An aspartate on one helix of a CARD domain-containing protein from the mussel Mytilus offers a binder two kinds of grip: a negative side chain for a salt bridge and a backbone available for hydrogen bonds. Beside it lies a patch of methionines, a histidine and a glycine. This run explored nanobody designs against that site. All structures and effects described here are computer predictions, and none was checked by experiment.

The target, possibly a single domain of the protein: MLHTHQIQLQKNYMMFVHGVDCKTDIADHLYQSDVLSTDEKEEICNSALTELESNRILYHILFWKGEDAYTHLLEALKHGEYQDVATEMEKTELSDQEIQLCQIGKYNKV

The starting nanobody, numbered sequentially rather than by an antibody scheme: QVQLVESGGGSVQAGGSLRLSCAASGSTGRIFTVGWFRQAPGKEREGVAALSIYMGKTYYADSVKGRFTVSLDNAKNTVYLQMNSLKPEDTALYYCAAAIRGGRPWDPLERYAYWGQGTQVTVSA

Co-folded model of the target and the binder:
Amino acid sequence: MLHTHQIQLQKNYMMFVHGVDCKTDIADHLYQSDVLSTDEKEEICNSALTELESNRILYHILFWKGEDAYTHLLEALKHGEYQDVATEMEKTELSDQEIQLCQIGKYNKV
Amino acid sequence: QVQLVESGGGSVQAGGSLRLSCAASGSTGRIFTVGWFRQAPGKEREGVAALSIYMGKTYYADSVKGRFTVSLDNAKNTVYLQMNSLKPEDTALYYCAAAIRGGRPWDPLERYAYWGQGTQVTVSA
């Protein structure tokens, strides 16, 4: 996930964790999009987990996925009928300082 | 489990104001959205206003924009609907409802797992 997307997701952590049931169409969509592995989908969809526990696990998995992961997450949320959550995540703006930190991080890579 | 209790309904003349209250108890930390709905006799239940707690965002039906305001008192676990400039067409049974997940503002009604008993609002010409 891009550093800018990581900041957007982190700013919306409570909304994401409390607002969705990721065990449904979200996990399926992310698996079809090759964002989740089979093992990761099975971990998230474990029937012994609460919705909140599954959402927290998904959050941490997504944070380290490829640069397309955030776009696929937004698509999954819209497909799963979580339009209000997806819209709020898309609208989340970064401060000038956060944008600069992301540029420094990219610039420091060899 | 969440319980919702409405109060503040009554009779008022057109142009008047009322404030409805929705007191929440039980597992109130699980509430994602509180919605206000209304149903007039012979009509379908419709969304009026909603407040998304974790987004801090409010939604209004076009028919009530600029006249109604939804707000939250966290200390009392109570959501208010301030209704100003009331019209006879606002006459209905008003319900508060709670959803534990995100979705669209008022669709589907199944998103709202918990419902109050309703409070009557009557606006006379």
């Amino acid at each position: 996930m891009l550093h800018t997307h990581q900041i957007q997701l982190q700013k919306n952590y409570m909304m994401f964790v409390h607002g969705v049931d990721c065990k449904t169409d979200i996990a399926d969509h992310l698996y079809q999009s090759d964002v989740l592995s089979t093992d990761e989908k099975e971990e998230i969809c474990n029937s012994a987990l609460t919705e909140l526990e599954s959402n927290r696990i998904l959050y941490h998995i997504l944070f380290w996925k490829g640069e397309d992961a955030y776009t696929h997450l937004l698509e999954a949320l819209k497909h799963g009928e979580y339009q209000d959550v997806a819209t709020e995540m898309e609208k989340t703006e970064l401060s000038d300082q956060e944008i600069q930190l992301c540029q420094i991080g990219k610039y420091n890579k060899v | 489990q969440v319980q919702l209790v409405e109060s503040g309904g009554g009779s008022v003349q057109a142009g008047g104001s009322l404030r409805l209250s929705c007191a929440a108890s039980g597992s109130t930390g699980r509430i994602f959205t509180v919605g206000w709905f209304r149903q007039a006799p012979g009509k379908e239940r419709e969304g009026v206003a909603a407040l998304s707690i974790y987004m801090g965002k409010t939604y209004y039906a076009d028919s009530v924009k600029g006249r109604f305001t939804v707000s939250l008192d966290n200390a009392k676990n109570t959501v208010y609907l301030q209704m100003n400039s009331l019209k006879p067409e606002d006459t209905a049974l008003y319900y508060c409802a709670a959803a534990i997940r995100g979705g669209r503002p008022w669709d589907p009604l199944e998103r709202y797992a918990y419902w109050g008993q309703g409070t009557q609002v009557t606006v006379s010409a």

Each mutant was built on and compared with the reference, meaning the best design so far. Changes always refer to the nanobody, and target residues are marked as such.

The first mutant, F32Y+Y54N, altered two aromatics. F32 in CDR1 had rested on target M15, H18 and G19, and Y54 in CDR2 on target M14, M15 and H18. The pair was predicted to destabilize the complex severely, and no reliable binding arrangement emerged. Adding a hydroxyl to one ring and removing the other may have spoiled the cover over the methionines.

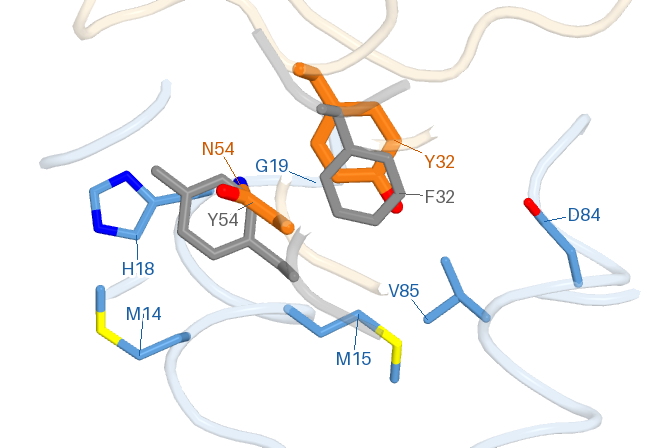
F32Y+Y54N near target M14, M15, H18 and G19, with old side chains gray, new ones orange and target residues blue. These views use one predicted model apiece and draw its polar contacts as dashes; a bond that most other predictions lack is treated as absent in the text.

Y54K+G103L replaced the same tyrosine along with a CDR3 glycine whose backbone hydrogen-bonded to target D84. This was computed to be highly unfavorable, with no dependable placement on the target. Lysine is a poor substitute for a ring against methionines, and leucine could crowd a close backbone contact, so either might have been responsible.

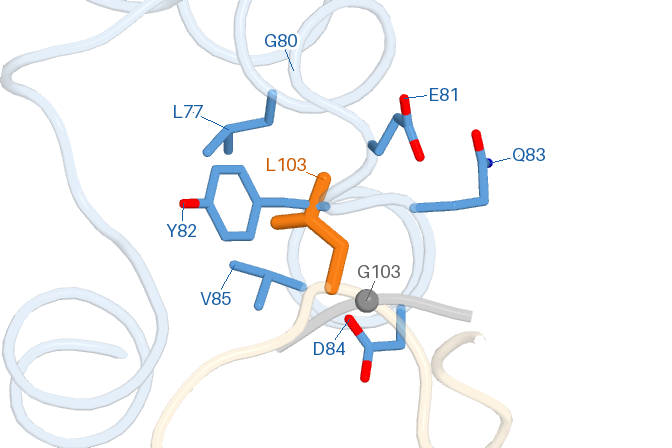
G103L, overlaid on the reference pose, near target Q83, D84 and V85.

In G29H+R101Y, the CDR1 glycine had only grazed target H18, whereas R101 in CDR3 had lain against target D21 and Y82 and formed a salt bridge with target E51. The mutant was predicted to be very damaging, and its position was uncertain. Losing a positive charge between two acids is a plausible cause, though the histidine may have contributed.

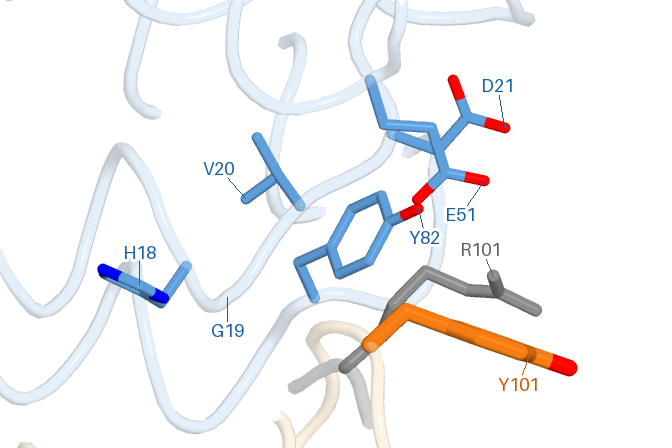
R101Y, overlaid on the reference pose, near target D21, E51 and Y82.

M55N+G103N put asparagine in place of the glycine bonded to target D84 and of a CDR2 methionine that touched target M15, D84 and E88. The prediction was a strongly destabilized complex, with no trustworthy geometry. A short polar amide may pack poorly at 55, and any side chain may be awkward at 103, but the two effects could not be separated.

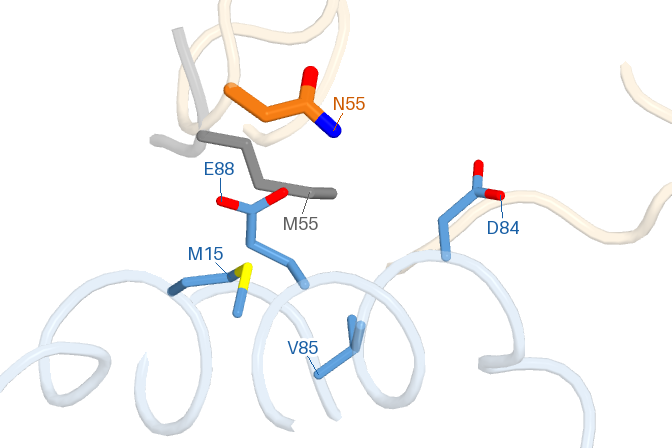
M55N beside target M15, D84, V85 and E88.

R101S changed only the arginine that reached target D21, E51 and Y82. By itself it was computed to be very unfavorable, leaving the nanobody without a settled position. Serine has neither the charge to pair with target E51 nor the length to lie along target Y82, which suggests that this arginine served as an anchor.

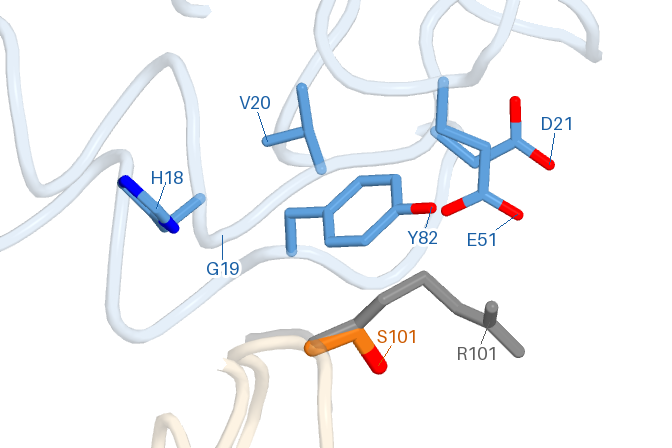
R101S, overlaid on the reference pose, near target D21, E51 and Y82.

G29V added a branched side chain where glycine had brushed target H18. It was predicted to be tolerated, with essentially no effect, and was not kept. Valine made the same faint contact, as might be expected at the rim of an interface.

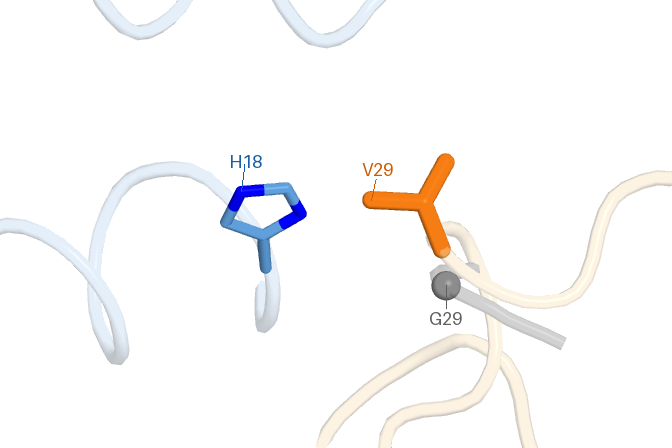
G29V next to target H18.

K57R+G103L combined a swap of the CDR2 lysine, which sat near the like charge of target K91, with leucine at the glycine bonded to target D84. The computed effect was heavily unfavorable, and no convincing complex formed. Arginine retained the potentially repulsive charge. Suspicion also fell on position 103, since every mutant altering it had fared badly, although always alongside another change.

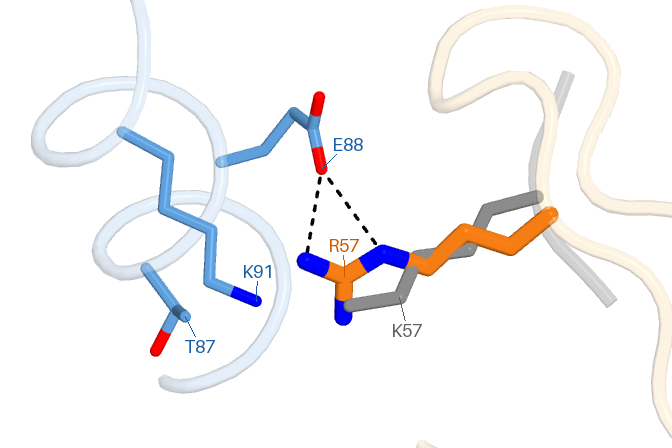
K57R near target T87, E88 and K91.

Two CDR3 residues changed in I100N+R111K: I100 had lightly touched target H18, and R111 had formed a salt bridge with target D84. Together the changes were predicted to be severely damaging, and the binding geometry was unresolved. Lysine keeps the charge but lacks arginine's reach and forked hydrogen bonding, while asparagine could have unsettled the loop.

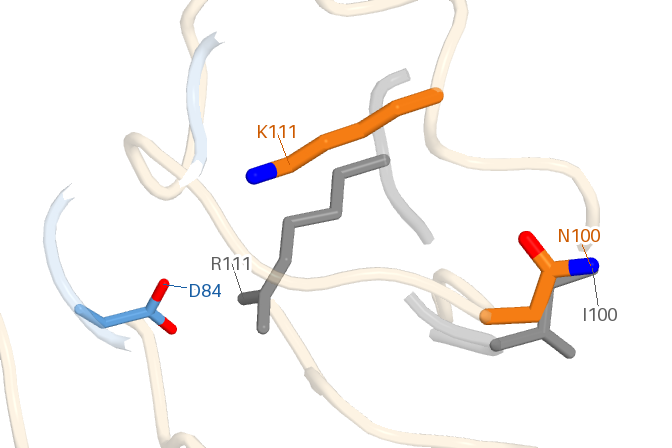
I100N+R111K, with target D84.

Y54F+I100R removed the hydroxyl from the ring lying on target M14, M15 and H18, and put a charge where isoleucine had skimmed target H18. This was predicted to destabilize the complex greatly, with no credible fit remaining. The hydroxyl may have mattered, or the long arginine may have disturbed CDR3.

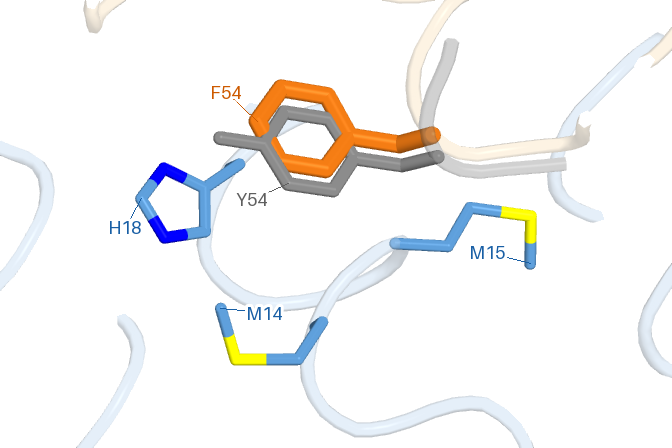
Y54F against target M14, M15 and H18.

M55I exchanged the methionine resting on target M15, D84 and E88 for a branched hydrophobic residue. The change was predicted to be advantageous, and this mutant became the reference. Isoleucine touched the same target residues, so the contacts alone did not explain the gain. A stiffer side chain that stays nonpolar may simply have fitted better.

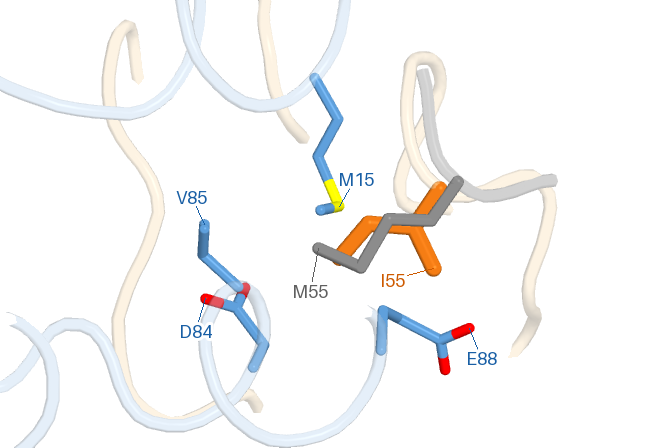
M55I beside target M15, D84, V85 and E88.

F32L took away the ring that, in this reference, packed against target M15, H18, G19 and V85. It was computed to be sharply unfavorable, and the nanobody could no longer be placed reliably. Hydrophobicity was apparently not enough. Target G19 has no side chain, and a flat ring probably covers that stretch of helix better than leucine can.

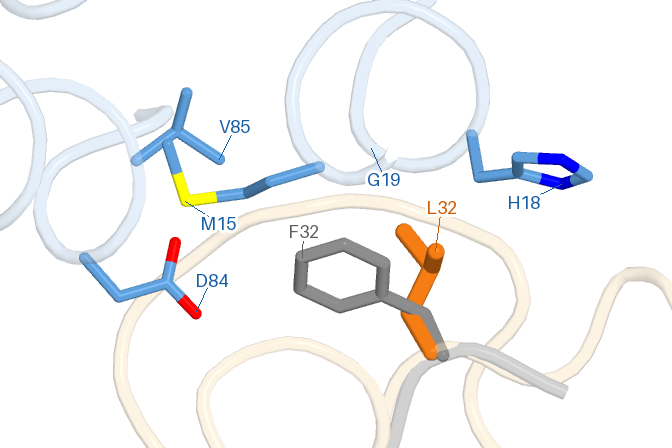
F32L, overlaid on the reference pose, near target M15, H18, G19 and V85.

P105S+L109E altered two CDR3 residues that had no consistent contact with the target. The pair was predicted to stabilize the complex and joined M55I in the reference. Neither new residue made a lasting contact, but their neighbors gained some. G103 formed a backbone hydrogen bond with the backbone of target Q83, while R104 did the same with target E81 and packed against it. The loop may have settled closer to the target, though which change helped is unknown.

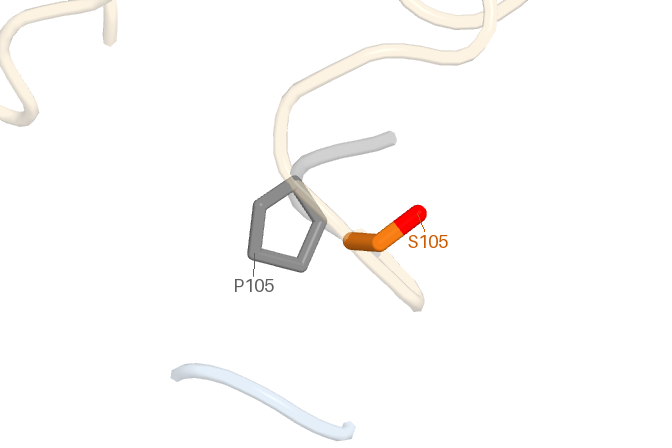
P105S, with no target residue near enough to be drawn.

G102S added a small side chain to the CDR3 glycine whose backbone bonded to that of target G19. The result was computed to be unfavorable. Serine kept that bond, added another to the target G19 backbone and packed on target G19 and V85. However, Y54 lost a hydrogen bond that it made to target H18 in the reference. Making room for serine may have nudged the nanobody, costing more than the new contacts returned.

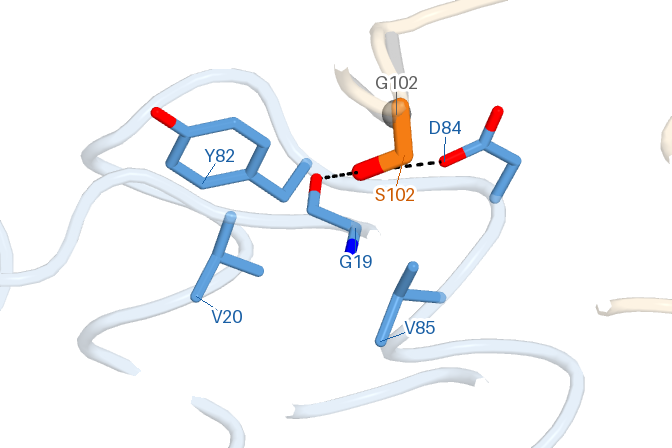
G102S among target G19, V20, Y82 and V85.

G29N+F32I changed both the glycine at the edge of target H18 and the ring on target M15, H18 and G19. A large destabilization was predicted, with no well-defined arrangement. Loss of the ring was the likelier cause, given the result with leucine, although asparagine was never tested alone.

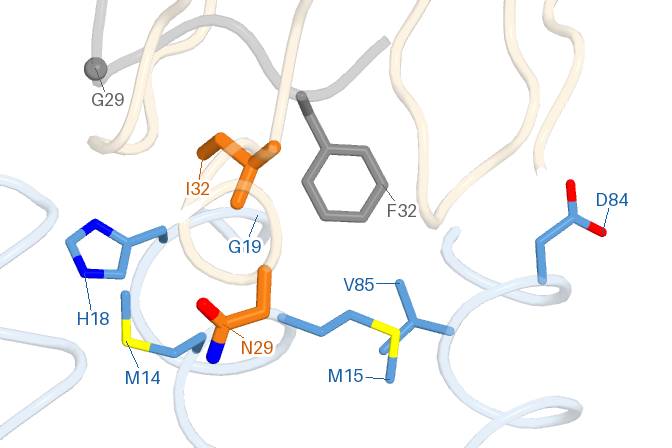
G29N+F32I near target M15, H18, G19 and V85.

G29F+I100T replaced two residues that had only glancing contact with target H18. The mutant was predicted to be about neutral and was not carried forward. F29 made a backbone hydrogen bond to target H18 and packed on target L52, T100 remained marginal, and R101 gained a salt bridge with target D21. The contacts did not explain why these additions brought no net benefit.

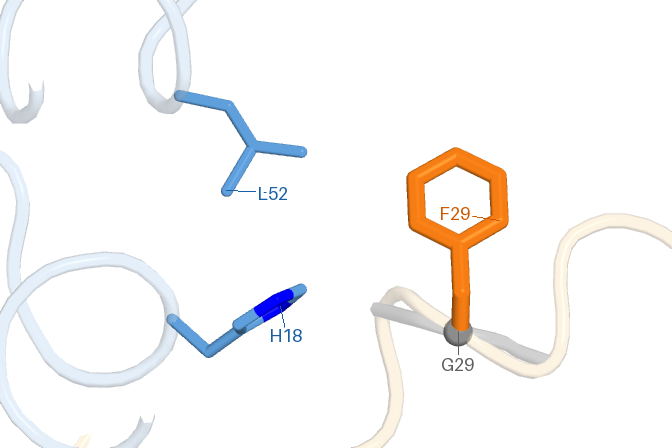
G29F with target H18 and L52.

R101H+G102W altered the arginine paired with target E51 and the adjacent glycine bonded to target G19. The combination was predicted to be highly damaging and gave no reliable structure for the complex. Histidine is short and mostly uncharged, and tryptophan is very large for a spot where even serine had been unfavorable.

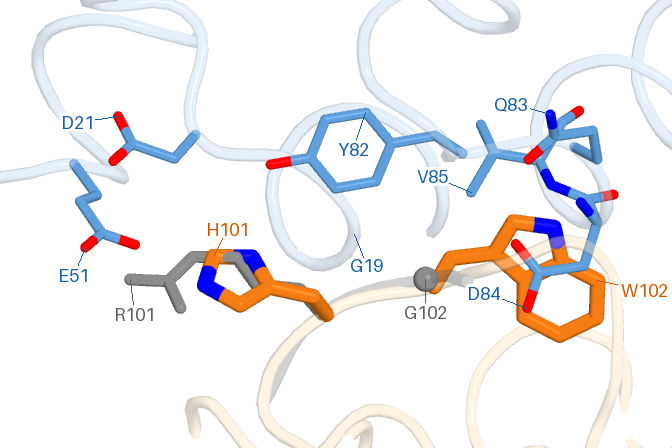
R101H+G102W, overlaid on the reference pose, near target G19, D21, E51 and Y82.

G102V changed just the glycine bonded to target G19. It was computed to be strongly unfavorable, more so than serine, and the nanobody's position became uncertain. A branched side chain probably prevented the two backbones from approaching, or restricted a turn that glycine makes easily.

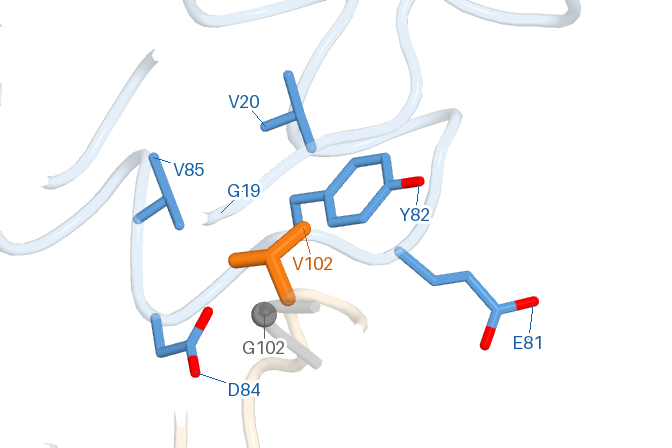
G102V, overlaid on the reference pose, near target G19, V20, Y82 and V85.

Y54N, this time alone, removed the tyrosine that packed on target M14, M15 and H18 and hydrogen-bonded to that histidine. It was predicted to destabilize the complex substantially. Asparagine made only faint contact with those residues and lost the hydrogen bond, presumably because it was too short to span the patch.

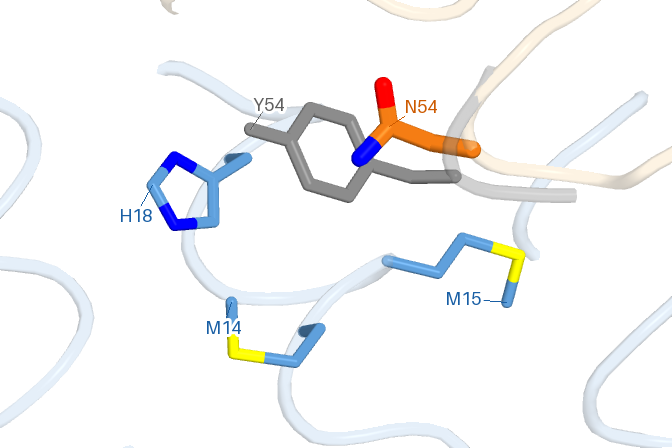
Y54N facing target M14, M15 and H18.

The best design overall carried M55I+P105S+L109E: QVQLVESGGGSVQAGGSLRLSCAASGSTGRIFTVGWFRQAPGKEREGVAALSIYIGKTYYADSVKGRFTVSLDNAKNTVYLQMNSLKPEDTALYYCAAAIRGGRSWDPEERYAYWGQGTQVTVSA

Its complex was predicted to be far more favorable than the starting one, with moderate confidence in the interface. In it, nanobody R104 also formed a salt bridge with target E81, and K57 formed one with target E88 while remaining near target K91.

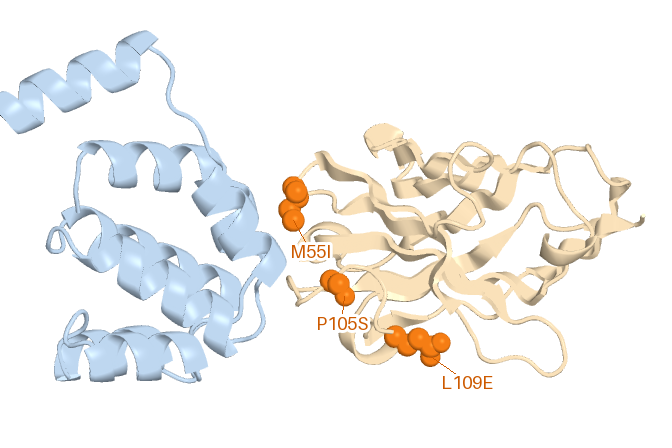
The final complex, with the target pale blue, the nanobody pale orange and side chains that differ from the start as orange spheres.

For this target, the predictions favor aromatic cover over its M14, M15, H18 and G19, supplied by nanobody F32 and Y54, with isoleucine at 55 alongside. They favor arginine at 101 to reach target E51, and the best design also used R104 and R111 to meet target E81 and D84. Glycine is preferred at 102, and probably at 103, where the backbones of the two proteins meet. Position 29 accepted larger residues without gain, while the CDR3 pair at 105 and 109 improved the predicted complex without steady contacts of its own. The changes to avoid are those that remove either aromatic ring, give up the long positive side chain at 101, or add bulk to the glycine pair.